Target, kinesin light chain from Adineta ricciae: MANAYLLSRRFDSSEKYLSRAHTIQKKIYPDHHPDLVLTLNNLGVLHTYKGDSIKAKSFFDLALVMCRQCFSPVHPALARTMYNVGEHYTHTKNYDEAIRTYIEALKIREKTVPSNDLSLADINSQIGYVYWIQKKYVESFQHWTISKGIYENNGYTTNHPDLNRVMKNLQLAAAATETPTN
Starting binder, a 67-residue minibinder: MPRFRDPRSPEEIIRSILRRVRAARDRLREAGLDSEEDVRALALALMAGYGLDGRPARREFERRFER

Backbone model:
Amino acid sequence: MANAYLLSRRFDSSEKYLSRAHTIQKKIYPDHHPDLVLTLNNLGVLHTYKGDSIKAKSFFDLALVMCRQCFSPVHPALARTMYNVGEHYTHTKNYDEAIRTYIEALKIREKTVPSNDLSLADINSQIGYVYWIQKKYVESFQHWTISKGIYENNGYTTNHPDLNRVMKNLQLAAAATETPTN
Amino acid sequence: MPRFRDPRSPEEIIRSILRRVRAARDRLREAGLDSEEDVRALALALMAGYGLDGRPARREFERRFER
Repeated sequence: MANAYLLSRRFDSSEKYLSRAHTIQKKIYPDHHPDLVLTLNNLGVLHTYKGDSIKAKSFFDLALVMCRQCFSPVHPALARTMYNVGEHYTHTKNYDEAIRTYIEALKIREKTVPSNDLSLADINSQIGYVYWIQKKYVESFQHWTISKGIYENNGYTTNHPDLNRVMKNLQLAAAATETPTN
Repeated sequence: MPRFRDPRSPEEIIRSILRRVRAARDRLREAGLDSEEDVRALALALMAGYGLDGRPARREFERRFER
């Protein structure tokens, strides 16, 4: 994805405009505002990939507190923040926390979207990946199966990168669960 | 790394961002502060939040935001 590549290669540029936006928003908005939540999320993501895990955690904590001030407990903004925190925990190899956080994001989305919503496929795909890293192959297979079904119900074919990736992952998980892990 | 999916099209997201940036600019002007650089930073920060901070999305935003 072009924006993910740009973020990974353009940290200084992204940090400059995100920090400037943060400063401006604090001047023109009250103590909490929906756009400030998004900026805090982006700063958390930026610092995750910069390897500044302490700063990343601080921004995500602020974003979570502000989400609860700005939005209902089932609002997609809270799920977005939790999804990004799950990515942070995955990046920092805190896999149990990543799973718990992704499951919270999943529960929020399940309350407000139909069962074929693509965000459910995306979250299940990430949960499957973290379980795979933990060598929990049955759990990995279960989540990737849900993800595949949702992508297919949205008309994705094996040419679509998301479905293709999940299908390849399922082949690996199926082989691992059918073959002893020794 | 996949970002949290928004169900809206990129065009719908950009229109929403345009409204939010214009509202922020109005607040800056009411405070006696007006800077094109500040408005641009706000726009880029919002677009990055939706994965729209690449060159094609920036061009589309600027085309629609132009006076």

Kinesin light chain is part of the kinesin-1 motor, where it helps connect the motor to its cargo; the chain used here may be only one domain of it. The site lay mostly on the target's helices. One stretch offered greasy side chains (Leu18, Ala21, Ile24, Ile28, Leu38) among charged and polar ones (Arg20, Gln25, Asp35). Another held Ala79, Arg80, Tyr83, Glu87 and Arg109, and beyond it lay Leu118, Asp122, Gln126 and Asp162.

The starting binder met this surface with an N-terminal loop and two helices. In the loop, Phe4 packed against the target's Ala79, Arg80, Tyr83 and Arg109, while Arg5 formed salt bridges with Asp122 and Asp162. On helix 1, Arg20 paired with the target's Asp35 and Leu28 lay on Ile24 and Ile28. On helix 2, Asp38 paired with the target's Arg20, and Leu42 covered Ala21, Ile24 and Gln25. Structures and outcomes alike were computed, never measured, so whether any of these designs really binds is unknown.

Trial 1 combined the mutations Met1→Gln, Arg5→Ile and Leu42→Met in the starting design, the first parent. The set was computed to be strongly unfavorable, and the parent stayed. Arg5 had held the target's Asp122 and Asp162 by salt bridges and hydrogen-bonded to Tyr156; Ile5 had no steady contact. The binder's Arg3 took over the acidic partners, but the pose shifted, and Asp6 lost its salt bridge with the target's Arg80. Met42 still covered Ile24 and Gln25, exchanging Ala21 for Ile28. A likely factor was that Ile carries no charge to offer the acidic residues, though the mutations were not separated.

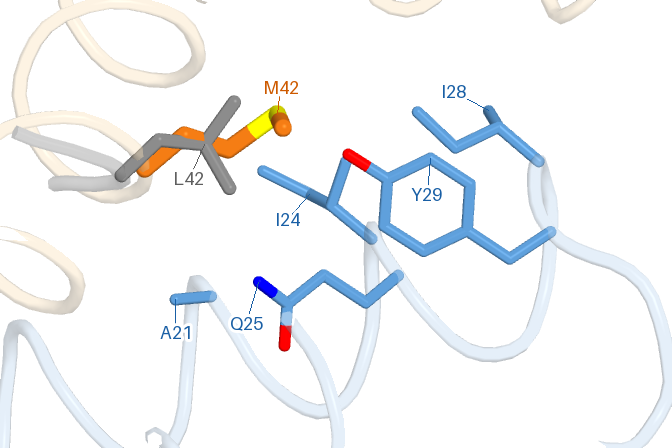
Close-up of Leu42→Met, with the old side chain in gray, the new one in orange and the target's Ala21, Ile24, Gln25, Ile28 and Tyr29 in blue. Each close-up shows one of several predicted models, with close polar atoms joined by dashes; the description keeps to bonds found in a majority of the models.

Trial 2 made the mutations Asp38→Asn, Ala41→Lys and Leu52→Ile, all in or just after helix 2. Together they were computed to be unfavorable, so the parent was kept. Asp38 had formed a salt bridge with the target's Arg20; Asn38 kept only a hydrogen bond to it, along with the packing on Ile24. Lys41 touched the target's Tyr17 and Arg20, as Ala41 had, and residue 52 had no steady contact in either form. The loss of negative charge opposite Arg20 may have contributed.

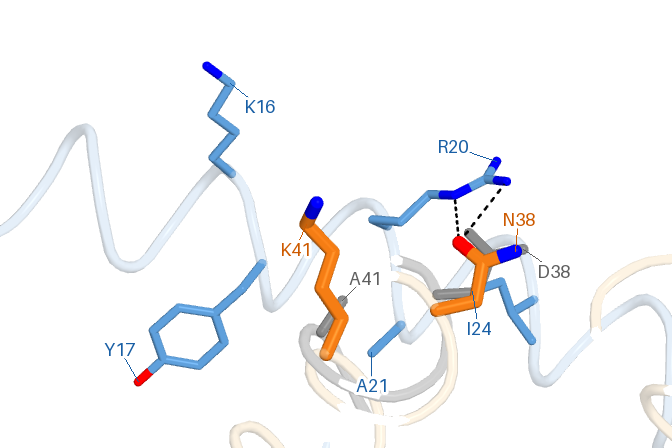
Close-up of Ala41→Lys and Asp38→Asn, with the target's Lys16, Tyr17, Arg20, Ala21 and Ile24.

In trial 3 the mutations were Arg20→Ala and Leu28→Phe, both on helix 1. The outcome was computed to be strongly unfavorable, and the parent did not change. The binder's Arg20 had made a salt bridge with the target's Asp35, whereas Ala20 came only marginally near Tyr29 and Asp35. Phe28 still packed on Ile24 but no longer on Ile28. Ala cannot pair with an acidic residue, which probably accounts for part of the loss; the share due to Phe28 is unknown.

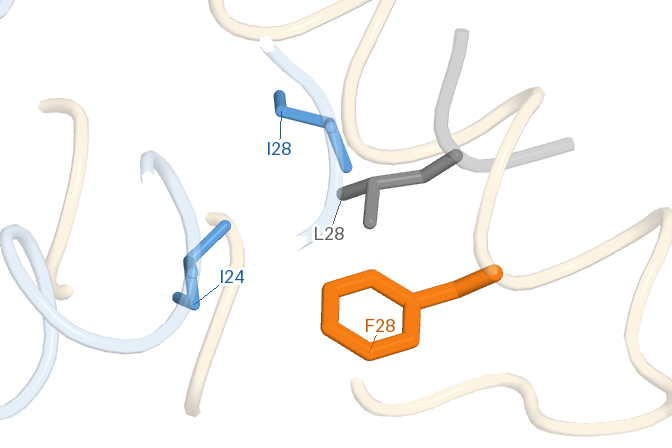
Close-up of Leu28→Phe, with the target's Ile24 and Ile28.

Trial 4 carried Leu46→Ile and Tyr50→Trp on helix 2. This pair, too, was computed to be strongly unfavorable, and the same parent went forward. Ile46 rested on the target's Asp35 just as Leu46 had. Tyr50 had lain against Leu38 and Arg80, but Trp50 kept only Leu38. Elsewhere, Asp6 lost its salt bridge with Arg80, and the hydrogen bond from Ala45's backbone to Asn42 disappeared. Perhaps the bulkier Trp fitted poorly beside Arg80, though the contacts alone do not prove it.

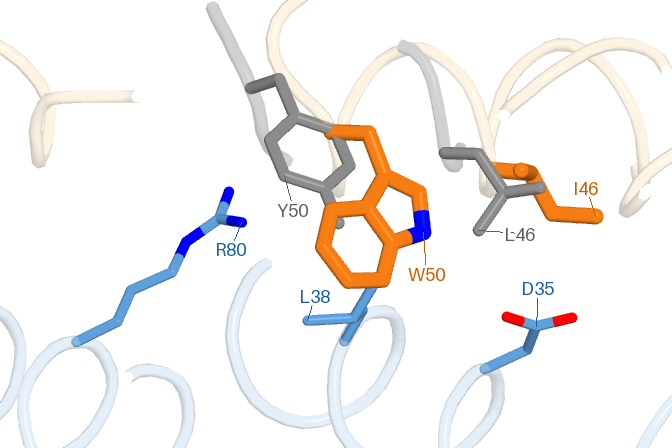
Close-up of Tyr50→Trp and Leu46→Ile, with the target's Asp35, Leu38 and Arg80.

Trial 5 brought Pro2→His and Arg3→Tyr into the N-terminal loop. The change was computed to be favorable, and this design became the new parent. Pro2 had packed on the target's Gln126 and hydrogen-bonded to Tyr83 through its backbone. His2 packed on Tyr83, its side chain hydrogen-bonded to Glu87 and Gln126, and its backbone also bonded to Glu87. Residue 3 made only slight contact before and after. A plausible reason is that His has a polar side chain suited to these partners, which Pro lacks, but the effect of Tyr3 was not isolated.

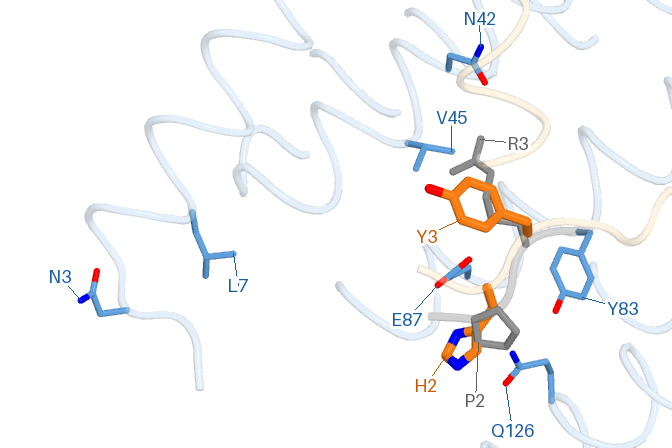
Close-up of Pro2→His and Arg3→Tyr, with the target's Asn3, Leu7, Asn42, Val45, Tyr83, Glu87 and Gln126.

Trial 6 added Leu28→Met, Ala31→Arg and Leu33→Met to that parent. These mutations were computed to be favorable as a set, and all of them were carried forward. Met28 covered the target's Ile24 and Ile28 as Leu28 had, and Met33 kept the packing on Lys27. The clear difference was at position 31: Ala had made no steady contact, while the side chain of Arg31 hydrogen-bonded to the backbone of Lys27 and packed on Ile28. The longer side chain probably helped by reaching the target, though the contribution of either Met remains open.

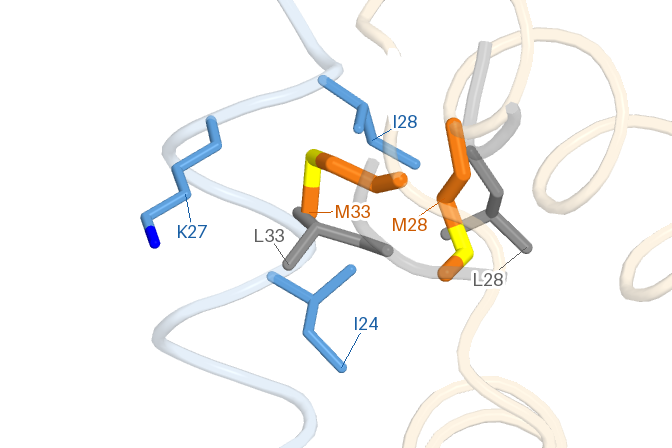
Close-up of Leu28→Met and Leu33→Met, with the target's Ile24, Lys27 and Ile28.

Trial 7 tested Phe4→Leu with Arg5→Lys. The pair was computed to be neutral, and the parent was retained. Leu4 gave up the target's Ala79 and Arg109 but kept Arg80 and Tyr83, and it gained Ser119 and Ile123. Lys5 preserved the salt bridges with Asp122 and Asp162 while losing the hydrogen bond to Tyr156. The binder's Glu37 gained a salt bridge with the target's Arg20, and Gly49's backbone lost its hydrogen bond to Arg80. Conserved positive charge at position 5 is a reasonable explanation for the small net effect.

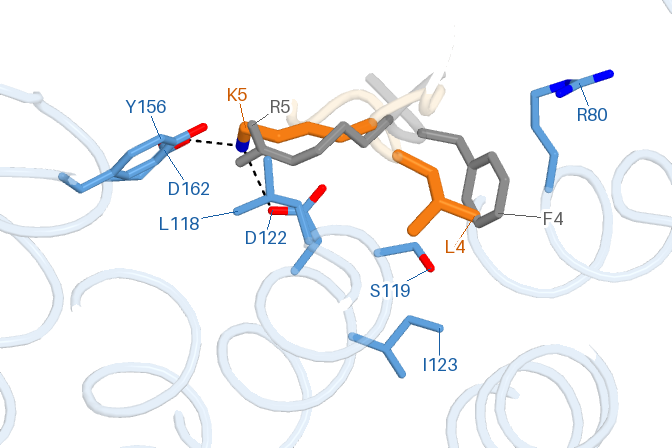
Close-up of Arg5→Lys and Phe4→Leu, with the target's Arg80, Leu118, Ser119, Asp122, Ile123, Tyr156 and Asp162.

Trial 8 put Phe4→Asp, Met28→Tyr and Asp38→Phe together. It was computed to be strongly unfavorable, leaving the parent in place. No reliable placement of the binder emerged, so there were no new contacts to compare. In the parent, Phe4 packed on the target's Ala79, Arg80, Tyr83 and Arg109, Met28 on Ile24 and Ile28, and Asp38 paired with Arg20. Phe38 could not have supplied the negative charge of Asp38, which may be part of the cause; the individual effects cannot be told apart.

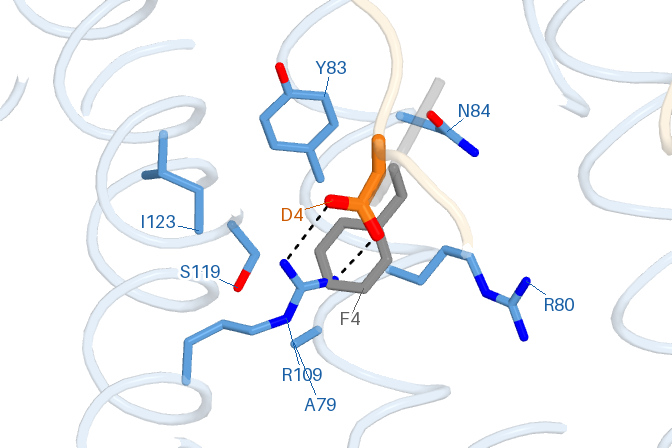
Close-up of Phe4→Asp, with the target's Ala79, Arg80, Tyr83, Asn84, Arg109, Ser119 and Ile123.

Trial 9 joined Arg20→Asp, Met28→Trp and Gly49→Ala. The combination was computed to be strongly unfavorable, and the parent remained. Again the binder could not be placed with confidence. What stood to be lost was the salt bridge from the binder's Arg20 to the target's Asp35, Met28's packing on Ile24 and Ile28, and the hydrogen bond from Gly49's backbone to Arg80. Asp20 would have set negative charge against negative Asp35, a probable contributor, but no single mutation can be blamed.

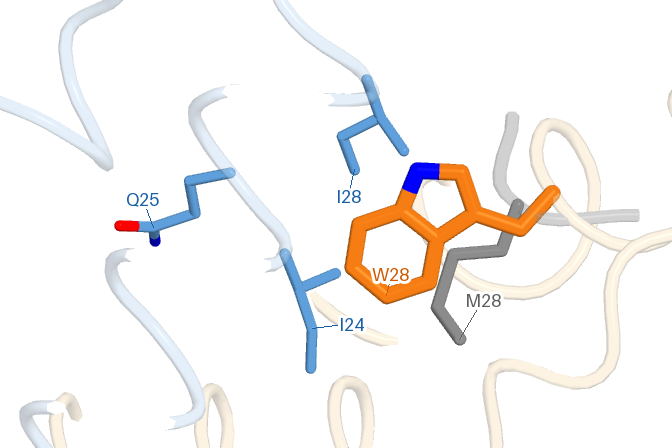
Close-up of Met28→Trp, with the variant laid onto the earlier design's pose and the target's Ile24, Gln25 and Ile28.

Trial 10 consisted of Phe4→Leu, Arg20→Lys and Leu46→Tyr. Its net effect was computed to be neutral, and the parent held. Leu4 kept the target's Tyr83 and Arg109 and gained Ser119 and Ile123. Lys20 maintained the salt bridge with Asp35, while Tyr46 packed on Asp35 and Leu38 and hydrogen-bonded to Gln25. Glu37 again gained a salt bridge with the target's Arg20. Lys carries the same charge as Arg, which likely explains why the pairing with Asp35 survived.

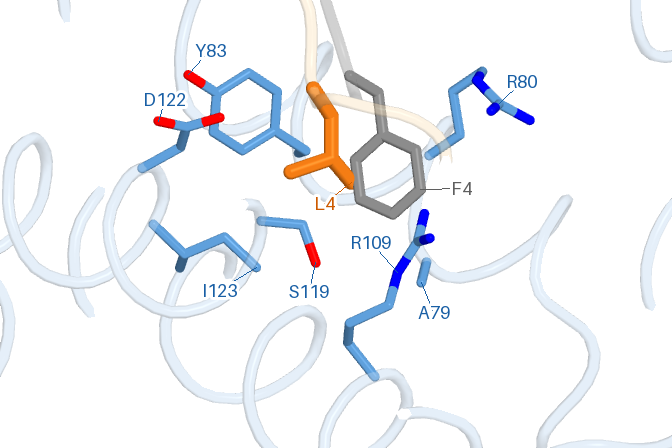
Close-up of Phe4→Leu, with the target's Ala79, Arg80, Tyr83, Arg109, Ser119, Asp122 and Ile123.

Trial 11 paired Leu42→Val with Ala48→Ser on helix 2. The result was computed to be neutral, so the parent was unchanged. Val42 stayed on the target's Ala21 and Ile24 but lost Gln25. Ala48 had only grazed Tyr17 and Asn42; Ser48 packed on Tyr17 and hydrogen-bonded to Asn42. Val is smaller than Leu yet still greasy, which may be why the main packing persisted.

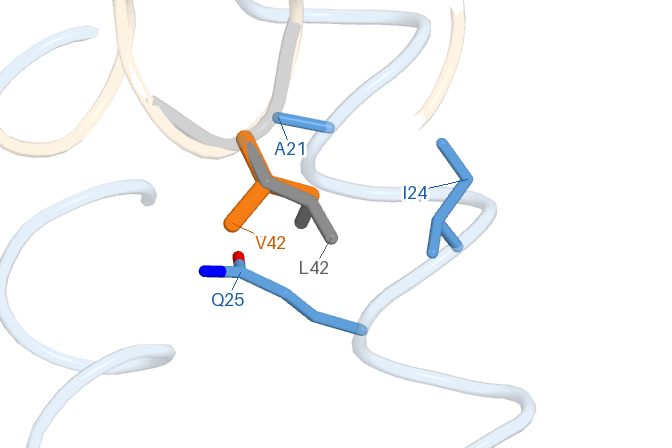
Close-up of Leu42→Val, with the target's Ala21, Ile24 and Gln25.

Trial 12 matched Phe4→Leu with Asp53→Thr. Once more the change was computed to be neutral, and the parent stood. Leu4 packed on the target's Ala79, Tyr83, Arg109, Ser119 and Ile123. Asp53 had hydrogen-bonded to Tyr17, a contact that Thr53 did not replace, while Glu37 gained a salt bridge with the target's Arg20. Leu4 probably sufficed because it is still a sizeable greasy side chain.

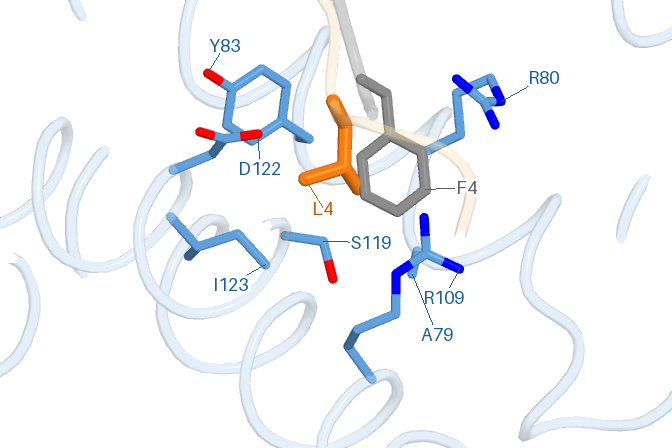
Close-up of Phe4→Leu, with the target's Ala79, Arg80, Tyr83, Arg109, Ser119, Asp122 and Ile123.

Trial 13 introduced Glu37→Asp and Ala45→Met. The two were computed to be neutral together, and the parent was kept. Asp37 packed on the target's Arg20, where Glu37 had made no steady contact. Met45 reached Leu18, Ala21, Leu38 and Thr39, and its backbone kept the hydrogen bond to Asn42. Asp53 lost its hydrogen bond to Tyr17. The contacts do not explain why the added greasy packing brought no computed gain.

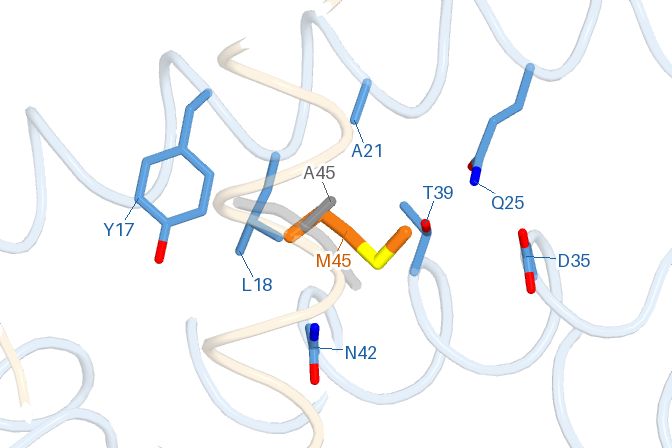
Close-up of Ala45→Met, with the target's Tyr17, Leu18, Ala21, Gln25, Asp35, Thr39 and Asn42.

Trial 14 contained Arg5→Val, Leu46→Lys and Ala48→Val. It was computed to be unfavorable, and the parent persisted. Val5 only grazed the target's Leu118 and Asp122, without the salt bridges and hydrogen bond of Arg5. Lys46 gained a salt bridge with Asp35, and Val48 packed on Tyr17, Leu18 and Asn42. His2 lost its hydrogen bond to Glu87, and Tyr50 its packing on Leu38. The missing positive charge at position 5 probably outweighed these gains, although the trial did not isolate it.

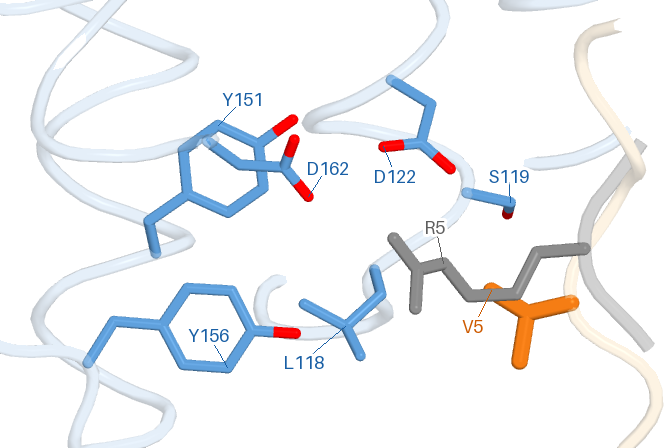
Close-up of Arg5→Val, with the target's Leu118, Ser119, Asp122, Tyr151, Tyr156 and Asp162.

Trial 15 used Arg31→Pro and Leu44→Arg. Both together were computed to be unfavorable, and the parent was not replaced. Pro31 had no steady contact, losing Arg31's packing on the target's Ile28 and its hydrogen bond to the backbone of Lys27. Arg44 remained on Tyr17, as Leu44 had, while Asp53 lost its hydrogen bond to that same Tyr17. Pro is short and tends to disrupt helices, a likely handicap at this helix 1 position.

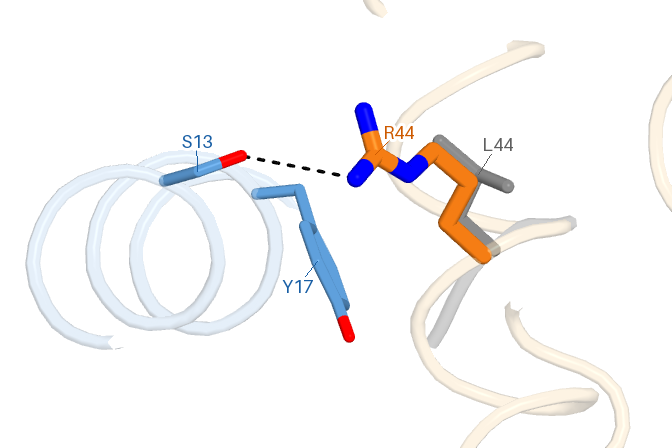
Close-up of Leu44→Arg, with the target's Ser13 and Tyr17.

Trial 16 comprised Tyr3→Leu and Arg31→Tyr. This pair was computed to be neutral, and the parent from trial 6 was still the best design. Leu3 made the same slight contact with the target's Tyr83 as Tyr3. Tyr31 kept the packing on Ile28 but not the hydrogen bond to Lys27's backbone. That retained packing may be why Tyr31 was tolerated.

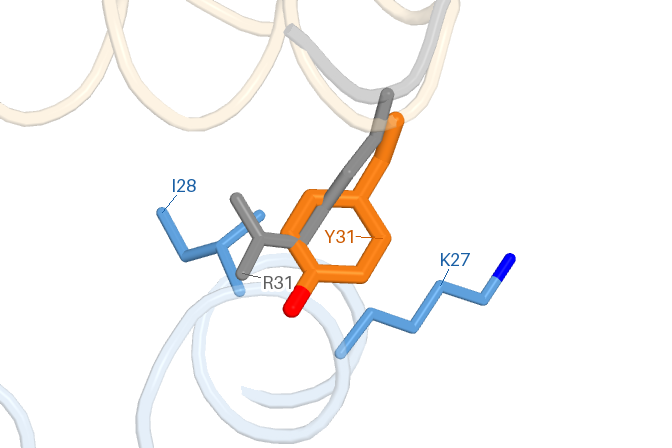
Close-up of Arg31→Tyr, with the target's Lys27 and Ile28.

The overall best was therefore the design from trial 6, which differed from the start by Pro2→His, Arg3→Tyr, Leu28→Met, Ala31→Arg and Leu33→Met. It was computed to be favorable relative to the starting design, with a confidently predicted interface.
Final binder: MHYFRDPRSPEEIIRSILRRVRAARDRMRERGMDSEEDVRALALALMAGYGLDGRPARREFERRFER

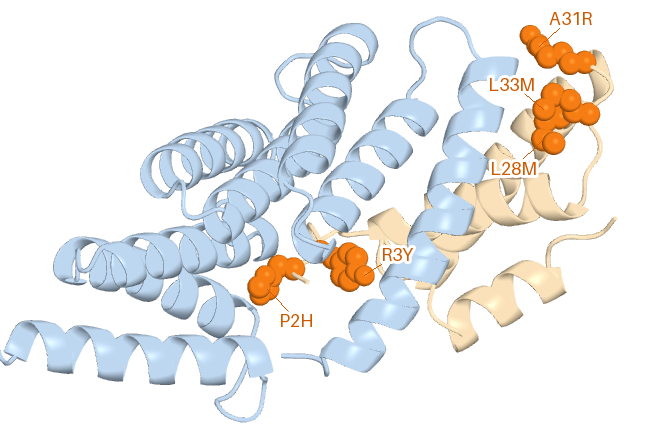
The whole final complex, with the target in pale blue, the binder in pale orange and the side chains that differ from the start as orange spheres.

For this target, the predictions favored charge matched to charge around a greasy center. Position 5 wanted a long, positive side chain facing the target's Asp122 and Asp162: Lys was tolerated in place of Arg, while Ile and Val appeared only in unfavorable sets. Position 20 likewise suited Arg or Lys opposite Asp35, and Ala or Asp there came with strongly unfavorable outcomes. Position 38 appeared to need Asp facing the target's Arg20, since the sets with Asn or Phe fared worse. Those failures all came in combinations, so each remains a strong hint, not a proof.

Among the greasy contacts, position 4 accepted Phe or Leu against Tyr83 and its neighbors, whereas Asp occurred in a failed set. Position 28 suited flexible Leu or Met over Ile24 and Ile28; Phe, Tyr and Trp each sat in strongly unfavorable sets, always with other mutations. Position 42 worked with Leu or Val, and Tyr50 is best kept, with the caution that Trp was tried only beside Ile46. At the edges, His2 offered polar contacts to Glu87 and Gln126, and position 31 favored a side chain able to pack on Ile28, such as Arg or Tyr, over Pro. The hydrogen bond from Asp53 to Tyr17 looked dispensable, as it was lost in neutral trials. The predictions thus advise preserving the charged pairs first, keeping the greasy center free of charge, and treating extra contacts as no guarantee of a better design.